# Side-chain edits in an antibody Fv designed against CopZ

The target was the copper chaperone CopZ from Clostridia: MANCCGGNNLENITLKVEGMACEHCKKAIEKELNNLDGVDKAEVELSKGQVDVSFNPDRVTKEDLVNAITEAGYQVR

The starting Fv had heavy (HC) and light (LC) chains, each numbered sequentially: VH: QVQLQESGPGLVKPSETLSVTCTVSGGPVIEYRTTLGWIRQPPGKGLEWIGSINHYGITFYNPSLKSRVTISVDTSKNQFSLKLSSVTAADTAVYYCARHRRGRRGKGSPSPNKLKEHWGQGTLVTVSS VL: DIQMTQSPSTLSASVGDSVTITCRASQSILSFLAWYQQKPGKAPKLLIYKASTLQSGVPSRFSGSGSGTEFTLTISSLQPDDFATYYCQQKLDIPRTFGQGTKLEIK

A model of the two together, with the target as the first chain:
Amino acid sequence: MANCCGGNNLENITLKVEGMACEHCKKAIEKELNNLDGVDKAEVELSKGQVDVSFNPDRVTKEDLVNAITEAGYQVR
Amino acid sequence: QVQLQESGPGLVKPSETLSVTCTVSGGPVIEYRTTLGWIRQPPGKGLEWIGSINHYGITFYNPSLKSRVTISVDTSKNQFSLKLSSVTAADTAVYYCARHRRGRRGKGSPSPNKLKEHWGQGTLVTVSS
Amino acid sequence: DIQMTQSPSTLSASVGDSVTITCRASQSILSFLAWYQQKPGKAPKLLIYKASTLQSGVPSRFSGSGSGTEFTLTISSLQPDDFATYYCQQKLDIPRTFGQGTKLEIK
């Protein structure tokens, strides 16, 4: 088994975001996150007020994800 | 080089609407990854965050002021504005505008992820009869 | 609202000293803290963001550290230009609250 052939190992995180009320907010947050180097996929679930992010932790951190959201003006729980 | 300058009324009567405009030069008022903000400082006191508007047009307000505050952008004049309704003496302050722009840490960008931030010089608005 | 408490409120020091100003948050703000310098009659100037990242054009004698609820601004080898009021601001939560300020005075 080539467990050291290590390309990208992806992690998943769910972030609670206040103030996401509409499709416009969903598109904004998804765009901000998907533009980060190391993010594979970001999908907002408006009904739950959350975003699910798949990312490479060697290239982007949780705090980087939170920073992208807060610098856009939103609040992360 | 981006520069910001506030223009305000100087004096506003109680119960009226305070209006301050921030004019941006040296760049567009709003562009990708821009956030525009308003901050105030009562004379001799600390800083209070009023609110912001991002480049998507989404506004965020201090809950203590939320029912009285409107922030808007006029791209044709390269300006953004603050309106605060139903003012009292407690709203006397120096009003600052600020513009910050997030650096990129994204696909296809070699640039460092650096924040750019500019403030106006502030304008005093006094609420008095 | 997240409360930001600075200490000390006033700090006296001489040119050449090293000083530390503390900012404490009422709940964790991760590393989403900025430090500002303000001189009388002037707008605040950003010194440090994300707790420890030095803003472009700010001298390296300024440094920041901390995460969670406790943060420090350290100014080594004070210069005459450094005597001012310093504010921290948390940028995690709305409203983006400031500390009450620390006035750094010449001894």

All structures and binding outcomes were computational predictions rather than measurements.

## 1. HC R102H

In CDR-H3, HC R102 formed a salt bridge with target E32, lay against E71 and hydrogen-bonded to its backbone. The predicted consequence of R102H for complex formation was a gain, and the mutant became the baseline. Histidine retained packing and a hydrogen bond at target E71, while new salt bridges joined HC R33 to E71 and HC R104 to E32. These neighbours may have supplied the benefit.

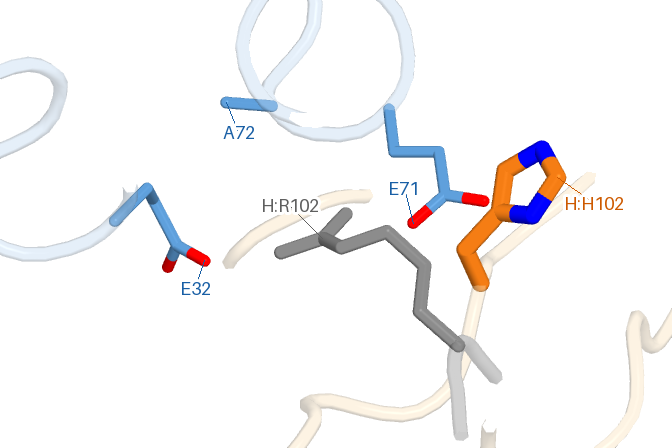
HC R102H with target E32, E71 and A72 (old side chain gray, new orange, target blue). Each close-up shows one of several predicted models, with close polar atoms joined by dashes; the description keeps to bonds found in a majority of the models.

## 2. HC F60M

HC F60, in CDR-H2, rested against target E18, G19, Y74 and Q75. Predicted affinity fell with methionine, and phenylalanine was retained. M60 touched target G73 and Q75, and HC Y56 shifted its packing from target H24 to A28, so the cost may have come from rearranging the loop.

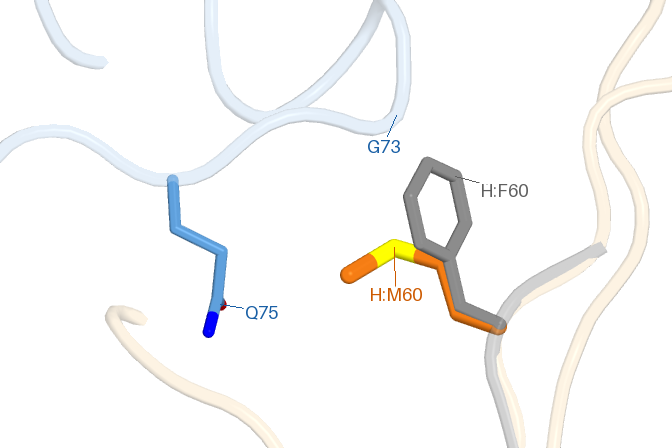
HC F60M with target G73 and Q75, the old binder overlaid on the new pose.

## 3. HC R104N, HC G106L and LC D93L

In CDR-H3, HC R104 paired with target E32 but sat near the like-charged K31, and HC G106 grazed target N35. In CDR-L3, LC D93 scarcely reached target Q75. Together the edits improved modelled binding, and all were carried forward.

The pose shifted. HC N104 packed against target L36 and A68 and hydrogen-bonded to N67, while the HC and LC leucines settled on target N35 and Q75, respectively. Reduced repulsion and added packing probably helped, although no edit could be credited alone.

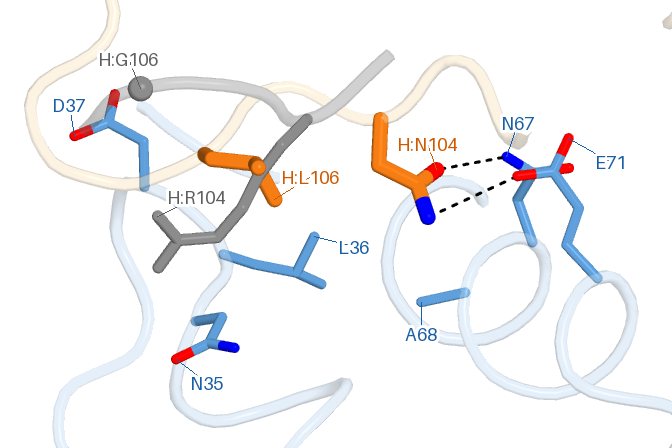
HC R104N and G106L with target N35, L36, N67 and A68, the old binder overlaid on the new pose.

## 4. LC S31V

LC S31, in CDR-L1, hydrogen-bonded to target E63. Valine made no appreciable difference to predicted complex formation and was not adopted. It packed against the same glutamate, perhaps offsetting the lost bond.

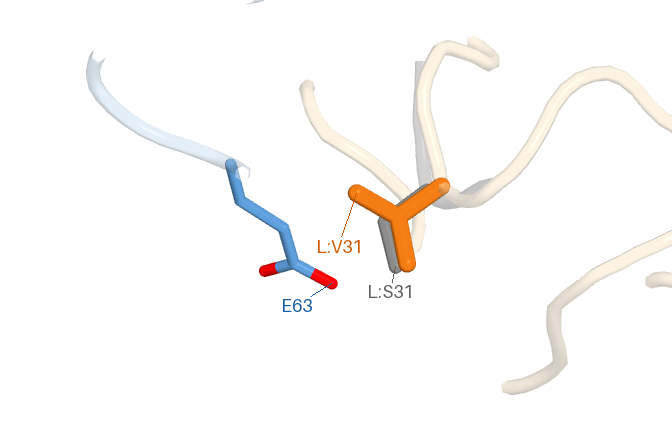
LC S31V beside target E63.

## 5. LC F32Y

The neighbouring LC F32 lay across E63, V66 and N67 on a target helix. Computed affinity went down with tyrosine, and the baseline stood. Y32 hydrogen-bonded to the backbone of target E63 and N67 but no longer packed against E63. Burying a hydroxyl there may have cost more than the bonds returned.

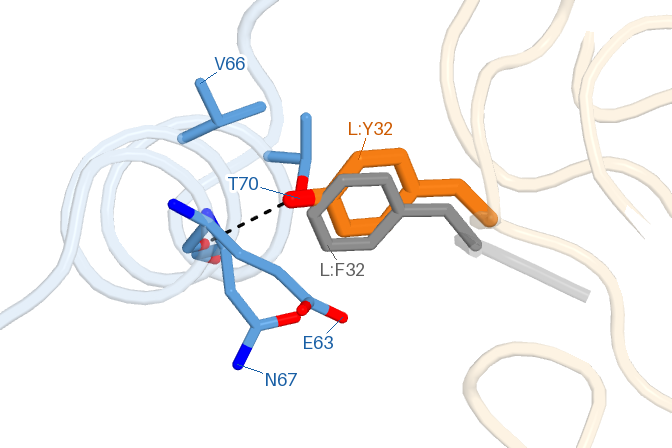
LC F32Y with target E63, V66, N67 and T70.

## 6. HC I58F

HC I58, in CDR-H2, contacted target H24 and C25. Phenylalanine left predicted binding much as it was and was set aside. The ring covered the same residues, suggesting that either hydrophobic side chain served. Elsewhere, HC H102 gained contact with target A72, while HC Y56 lost its backbone hydrogen bond to target H24.

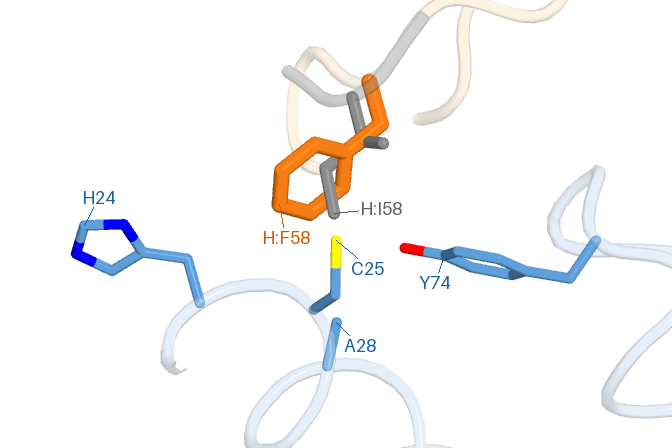
HC I58F with target H24, C25, A28 and Y74.

## 7. HC Y32F

In CDR-H1, HC Y32 hydrogen-bonded to target N35. Removing its hydroxyl had little consequence for modelled complex formation, so tyrosine stayed. Phenylalanine packed against N35 instead, which implied that the bond was dispensable.

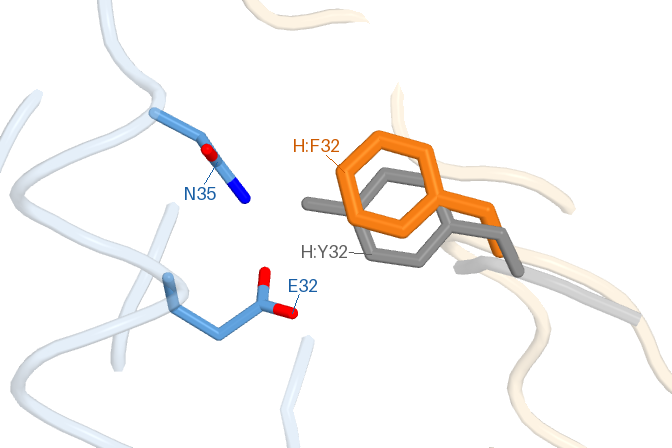
HC Y32F beside target E32 and N35.

## 8. HC F60S

In the current baseline, HC F60 lay on target G73 and Y74. Predicted affinity was about level with serine, which was not kept. S60 only brushed G73, and HC T35 and LC R96 lost hydrogen bonds to the target backbone. In possible compensation, HC I58 reached target G73 and Y74, and HC N54 bonded to the backbone of target E71.

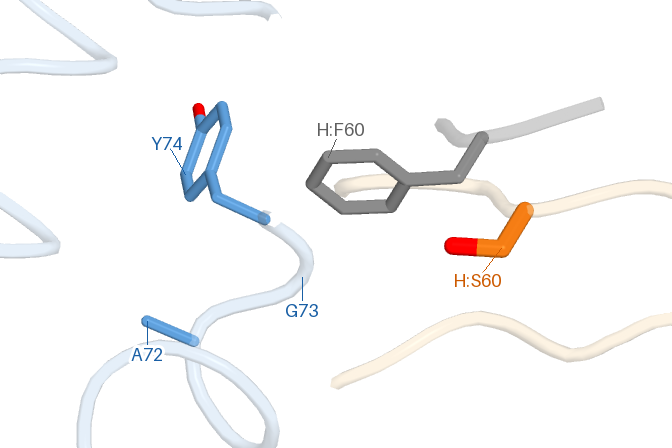
HC F60S with target A72, G73 and Y74.

## 9. HC T35S, HC Y56K and LC L93T

HC T35, in CDR-H1, hydrogen-bonded to the backbone of target E71. HC Y56, in CDR-H2, packed along target A28, K31 and E32, bonding to E32 and, through its own backbone, to H24. LC L93 rested on target Q75. The combined edits greatly worsened predicted binding and were discarded.

HC S35 and LC T93 hardly reached their former partners. HC K56 still touched target A28 but brought a positive charge near K31. Repulsion and lost packing were plausible causes, though the edits' shares could not be separated.

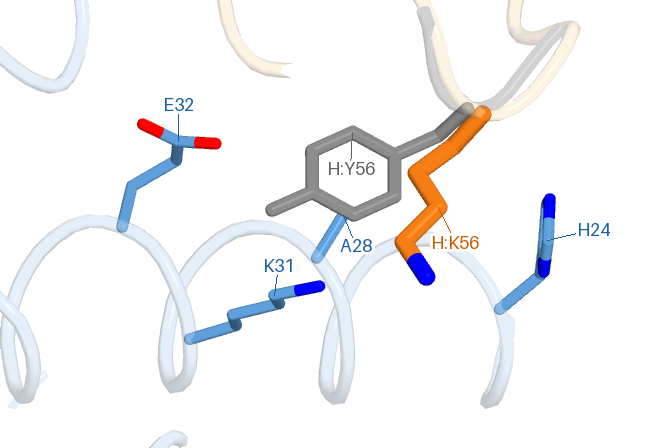
HC Y56K with target H24, A28, K31 and E32.

## 10. HC Y56F

This edit removed only the hydroxyl from HC Y56, the residue bonded to target E32 and H24. Computed complex formation was essentially unchanged, as was the baseline. F56 kept its backbone bond and packed against target H24, A28 and K31, while HC H55 picked up a bond to E32. The ring therefore seemed more important than its hydroxyl.

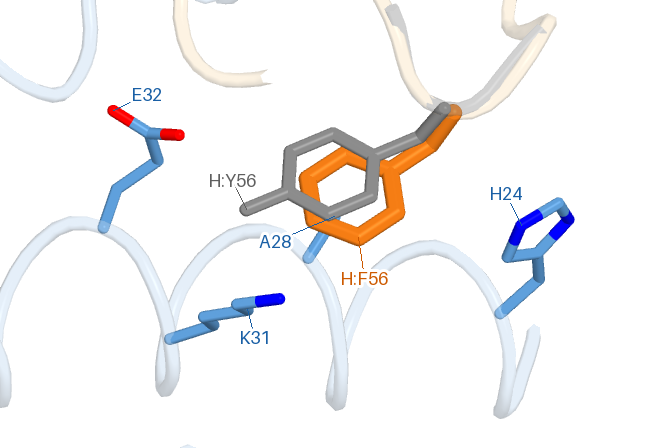
HC Y56F with target H24, A28, K31 and E32.

## 11. HC N113P

HC N113, in CDR-H3, had no persistent contact with the target. Predicted affinity rose with proline, which entered the baseline. Proline made no lasting contact either, although HC I58 gained packing against target Y74. Direct contacts did not explain the gain; proline may have restrained the loop in a favourable shape.

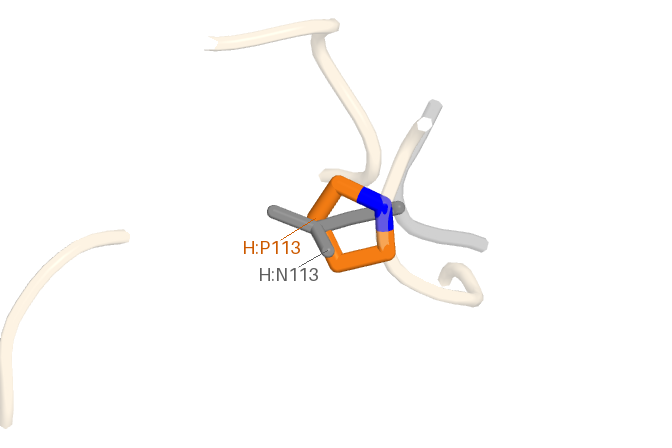
HC N113P, with no target residue near enough to draw.

## 12. HC Y32R, HC I58D and HC N104D

HC Y32 hydrogen-bonded to target N35, and HC I58 covered target H24, C25 and Y74. HC N104 touched target L36 and bonded to N67. These edits weakened modelled binding and were dropped.

HC R32 only grazed N35, HC D58 exchanged packing for hydrogen bonds to H24 and Y74, and HC D104 kept its contacts and added target A68. HC K107 also lost packing against target N34. Placing a charge at the formerly hydrophobic HC 58 was a plausible cost, but was not tested alone.

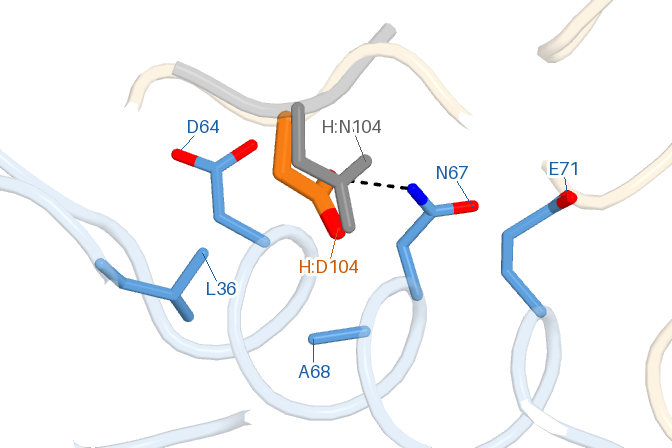
HC N104D with target L36, D64, N67, A68 and E71.

## 13. HC H55N, LC S31L and LC K50H

HC H55 (CDR-H2) and LC K50 (CDR-L2) lightly touched target E32 and N67, respectively, while LC S31 hydrogen-bonded to target E63. The edits brought no clear change in predicted complex formation and were not retained. HC N55 remained peripheral, LC L31 packed against E63, and LC H50 bonded to N67. HC Y32 also gained a bond to target E32. The effects were presumably small or cancelled out.

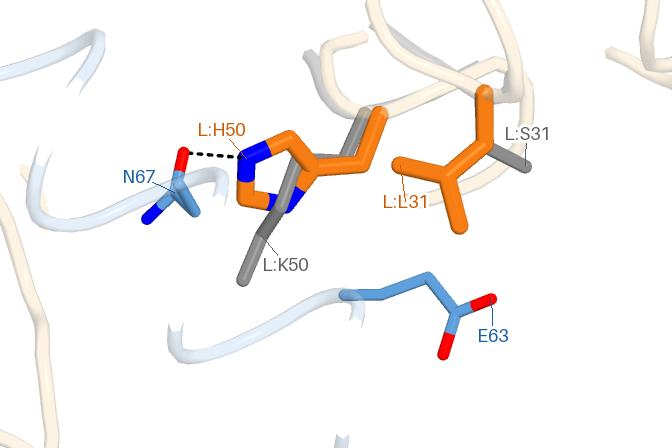
LC K50H and S31L with target E63 and N67.

## 14. HC H100R

HC H100, in CDR-H3, packed against target E71 and hydrogen-bonded to it. Computed affinity stayed roughly flat with arginine, so histidine remained. R100 formed a salt bridge with E71, apparently worth no more than the contacts it replaced.

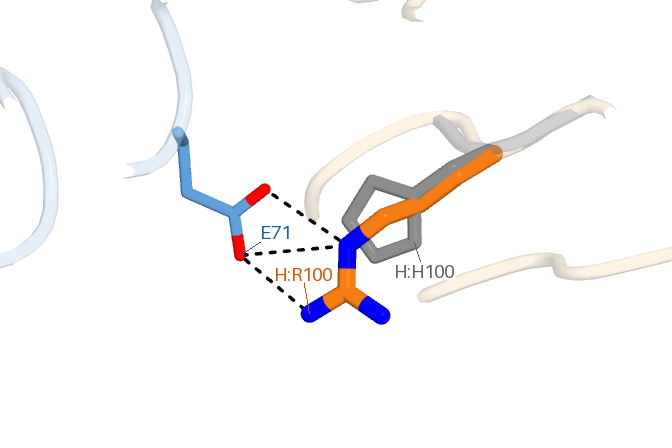
HC H100R beside target E71.

## 15. HC P110S

HC P110, also in CDR-H3, did not consistently touch the target. Serine left expected binding about the same and was not adopted. It formed no stable contact either, and the loop seemed not to need proline here.

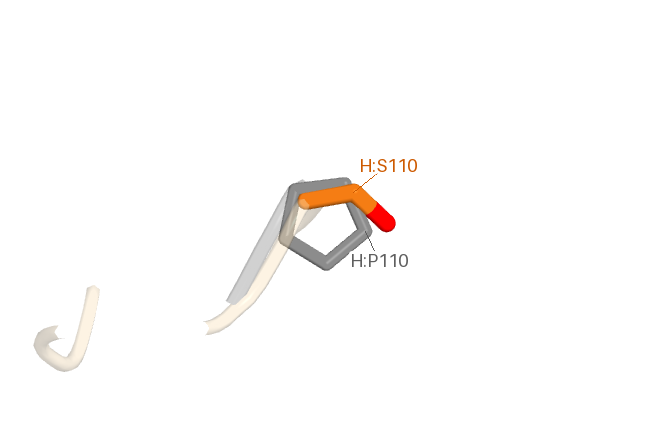
HC P110S, with no target residue within drawing range.

## 16. LC K91I

LC K91, in CDR-L3, made marginal contact with target T70. Isoleucine made little difference to modelled complex formation, and lysine was kept. The contact remained marginal. LC Y49 gained a hydrogen bond to target E71 and LC K50 packed against target N67, perhaps balancing the lost contact between HC I58 and target C25.

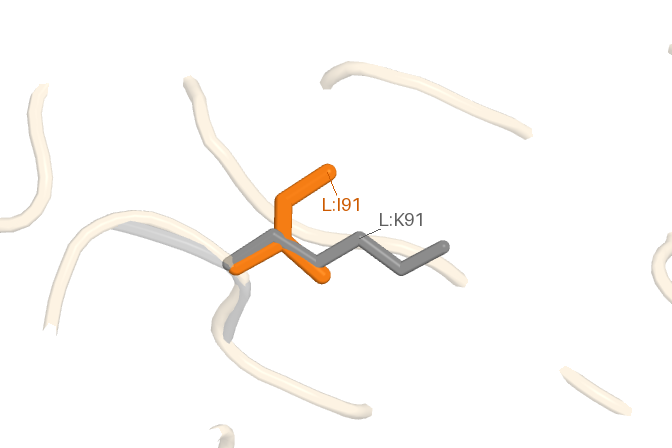
LC K91I, with no target residue close enough to show.

## 17. HC I30L

HC I30, in CDR-H1, lacked a regular partner on the target. Predicted affinity held about level with leucine, and the baseline was retained. Leucine also lacked a partner, and a new hydrogen bond from HC Y32 to target E32 appeared to add little.

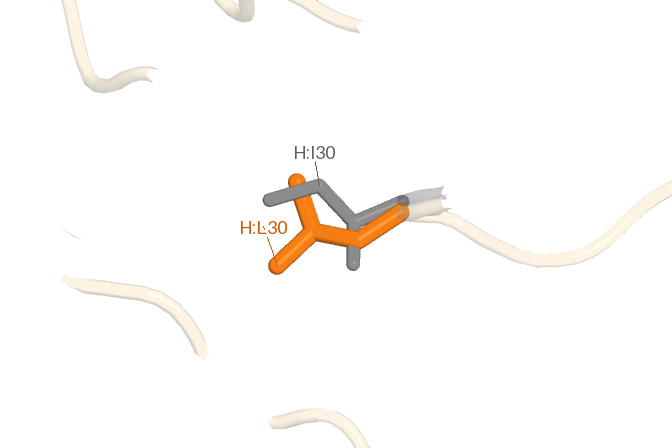
HC I30L, with no target residue near enough to appear.

## The final design and the preferences of CopZ

Mutant 11 was the best design, with predicted binding far better than at the start. It carried HC R102H, R104N, G106L and N113P together with LC D93L: VH: QVQLQESGPGLVKPSETLSVTCTVSGGPVIEYRTTLGWIRQPPGKGLEWIGSINHYGITFYNPSLKSRVTISVDTSKNQFSLKLSSVTAADTAVYYCARHRHGNRLKGSPSPPKLKEHWGQGTLVTVSS VL: DIQMTQSPSTLSASVGDSVTITCRASQSILSFLAWYQQKPGKAPKLLIYKASTLQSGVPSRFSGSGSGTEFTLTISSLQPDDFATYYCQQKLLIPRTFGQGTKLEIK

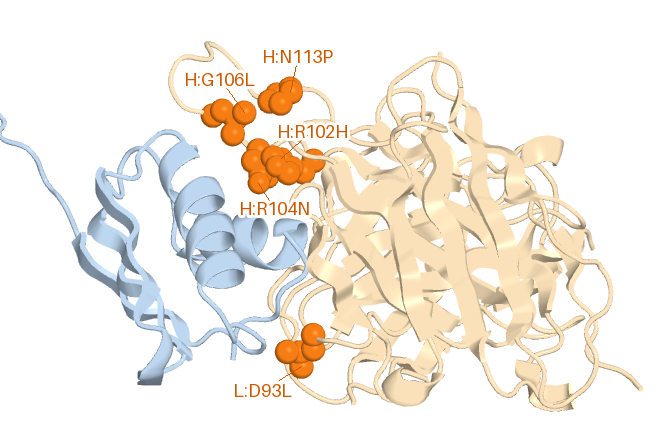
The final complex, with the target pale blue, the binder pale orange and side chains differing from the start as orange spheres.

In this confidently modelled interface, HC H100 and H102 met target E71, while HC N104, R105, L106 and K107 followed target N34 to D37. HC T35, HC N54 and LC R96 hydrogen-bonded to the target backbone from T70 to Y74, and LC L93 and I94 covered target Q75.

The predictions favoured histidine over arginine at HC 102, proline at HC 113 and, as a group, a small neutral polar residue at HC 104 with leucines at HC 106 and LC 93. They also supported an aromatic ring at HC 56, a hydrophobic side chain at HC 58 and phenylalanine at LC 32, each lying against a target helix. LC 31 tolerated aliphatic residues, HC 32 either tested ring, and HC 100 arginine, without predicted benefit.

The predictions disfavoured tyrosine at LC 32 and methionine at HC 60, although serine was tolerated at HC 60 in a later baseline. Less certainly, because the evidence came from combined edits, they argued against a positive charge near target K31 or a carboxylate at HC 58. An extra hydrogen bond or salt bridge was not in itself a reliable route to stronger predicted binding.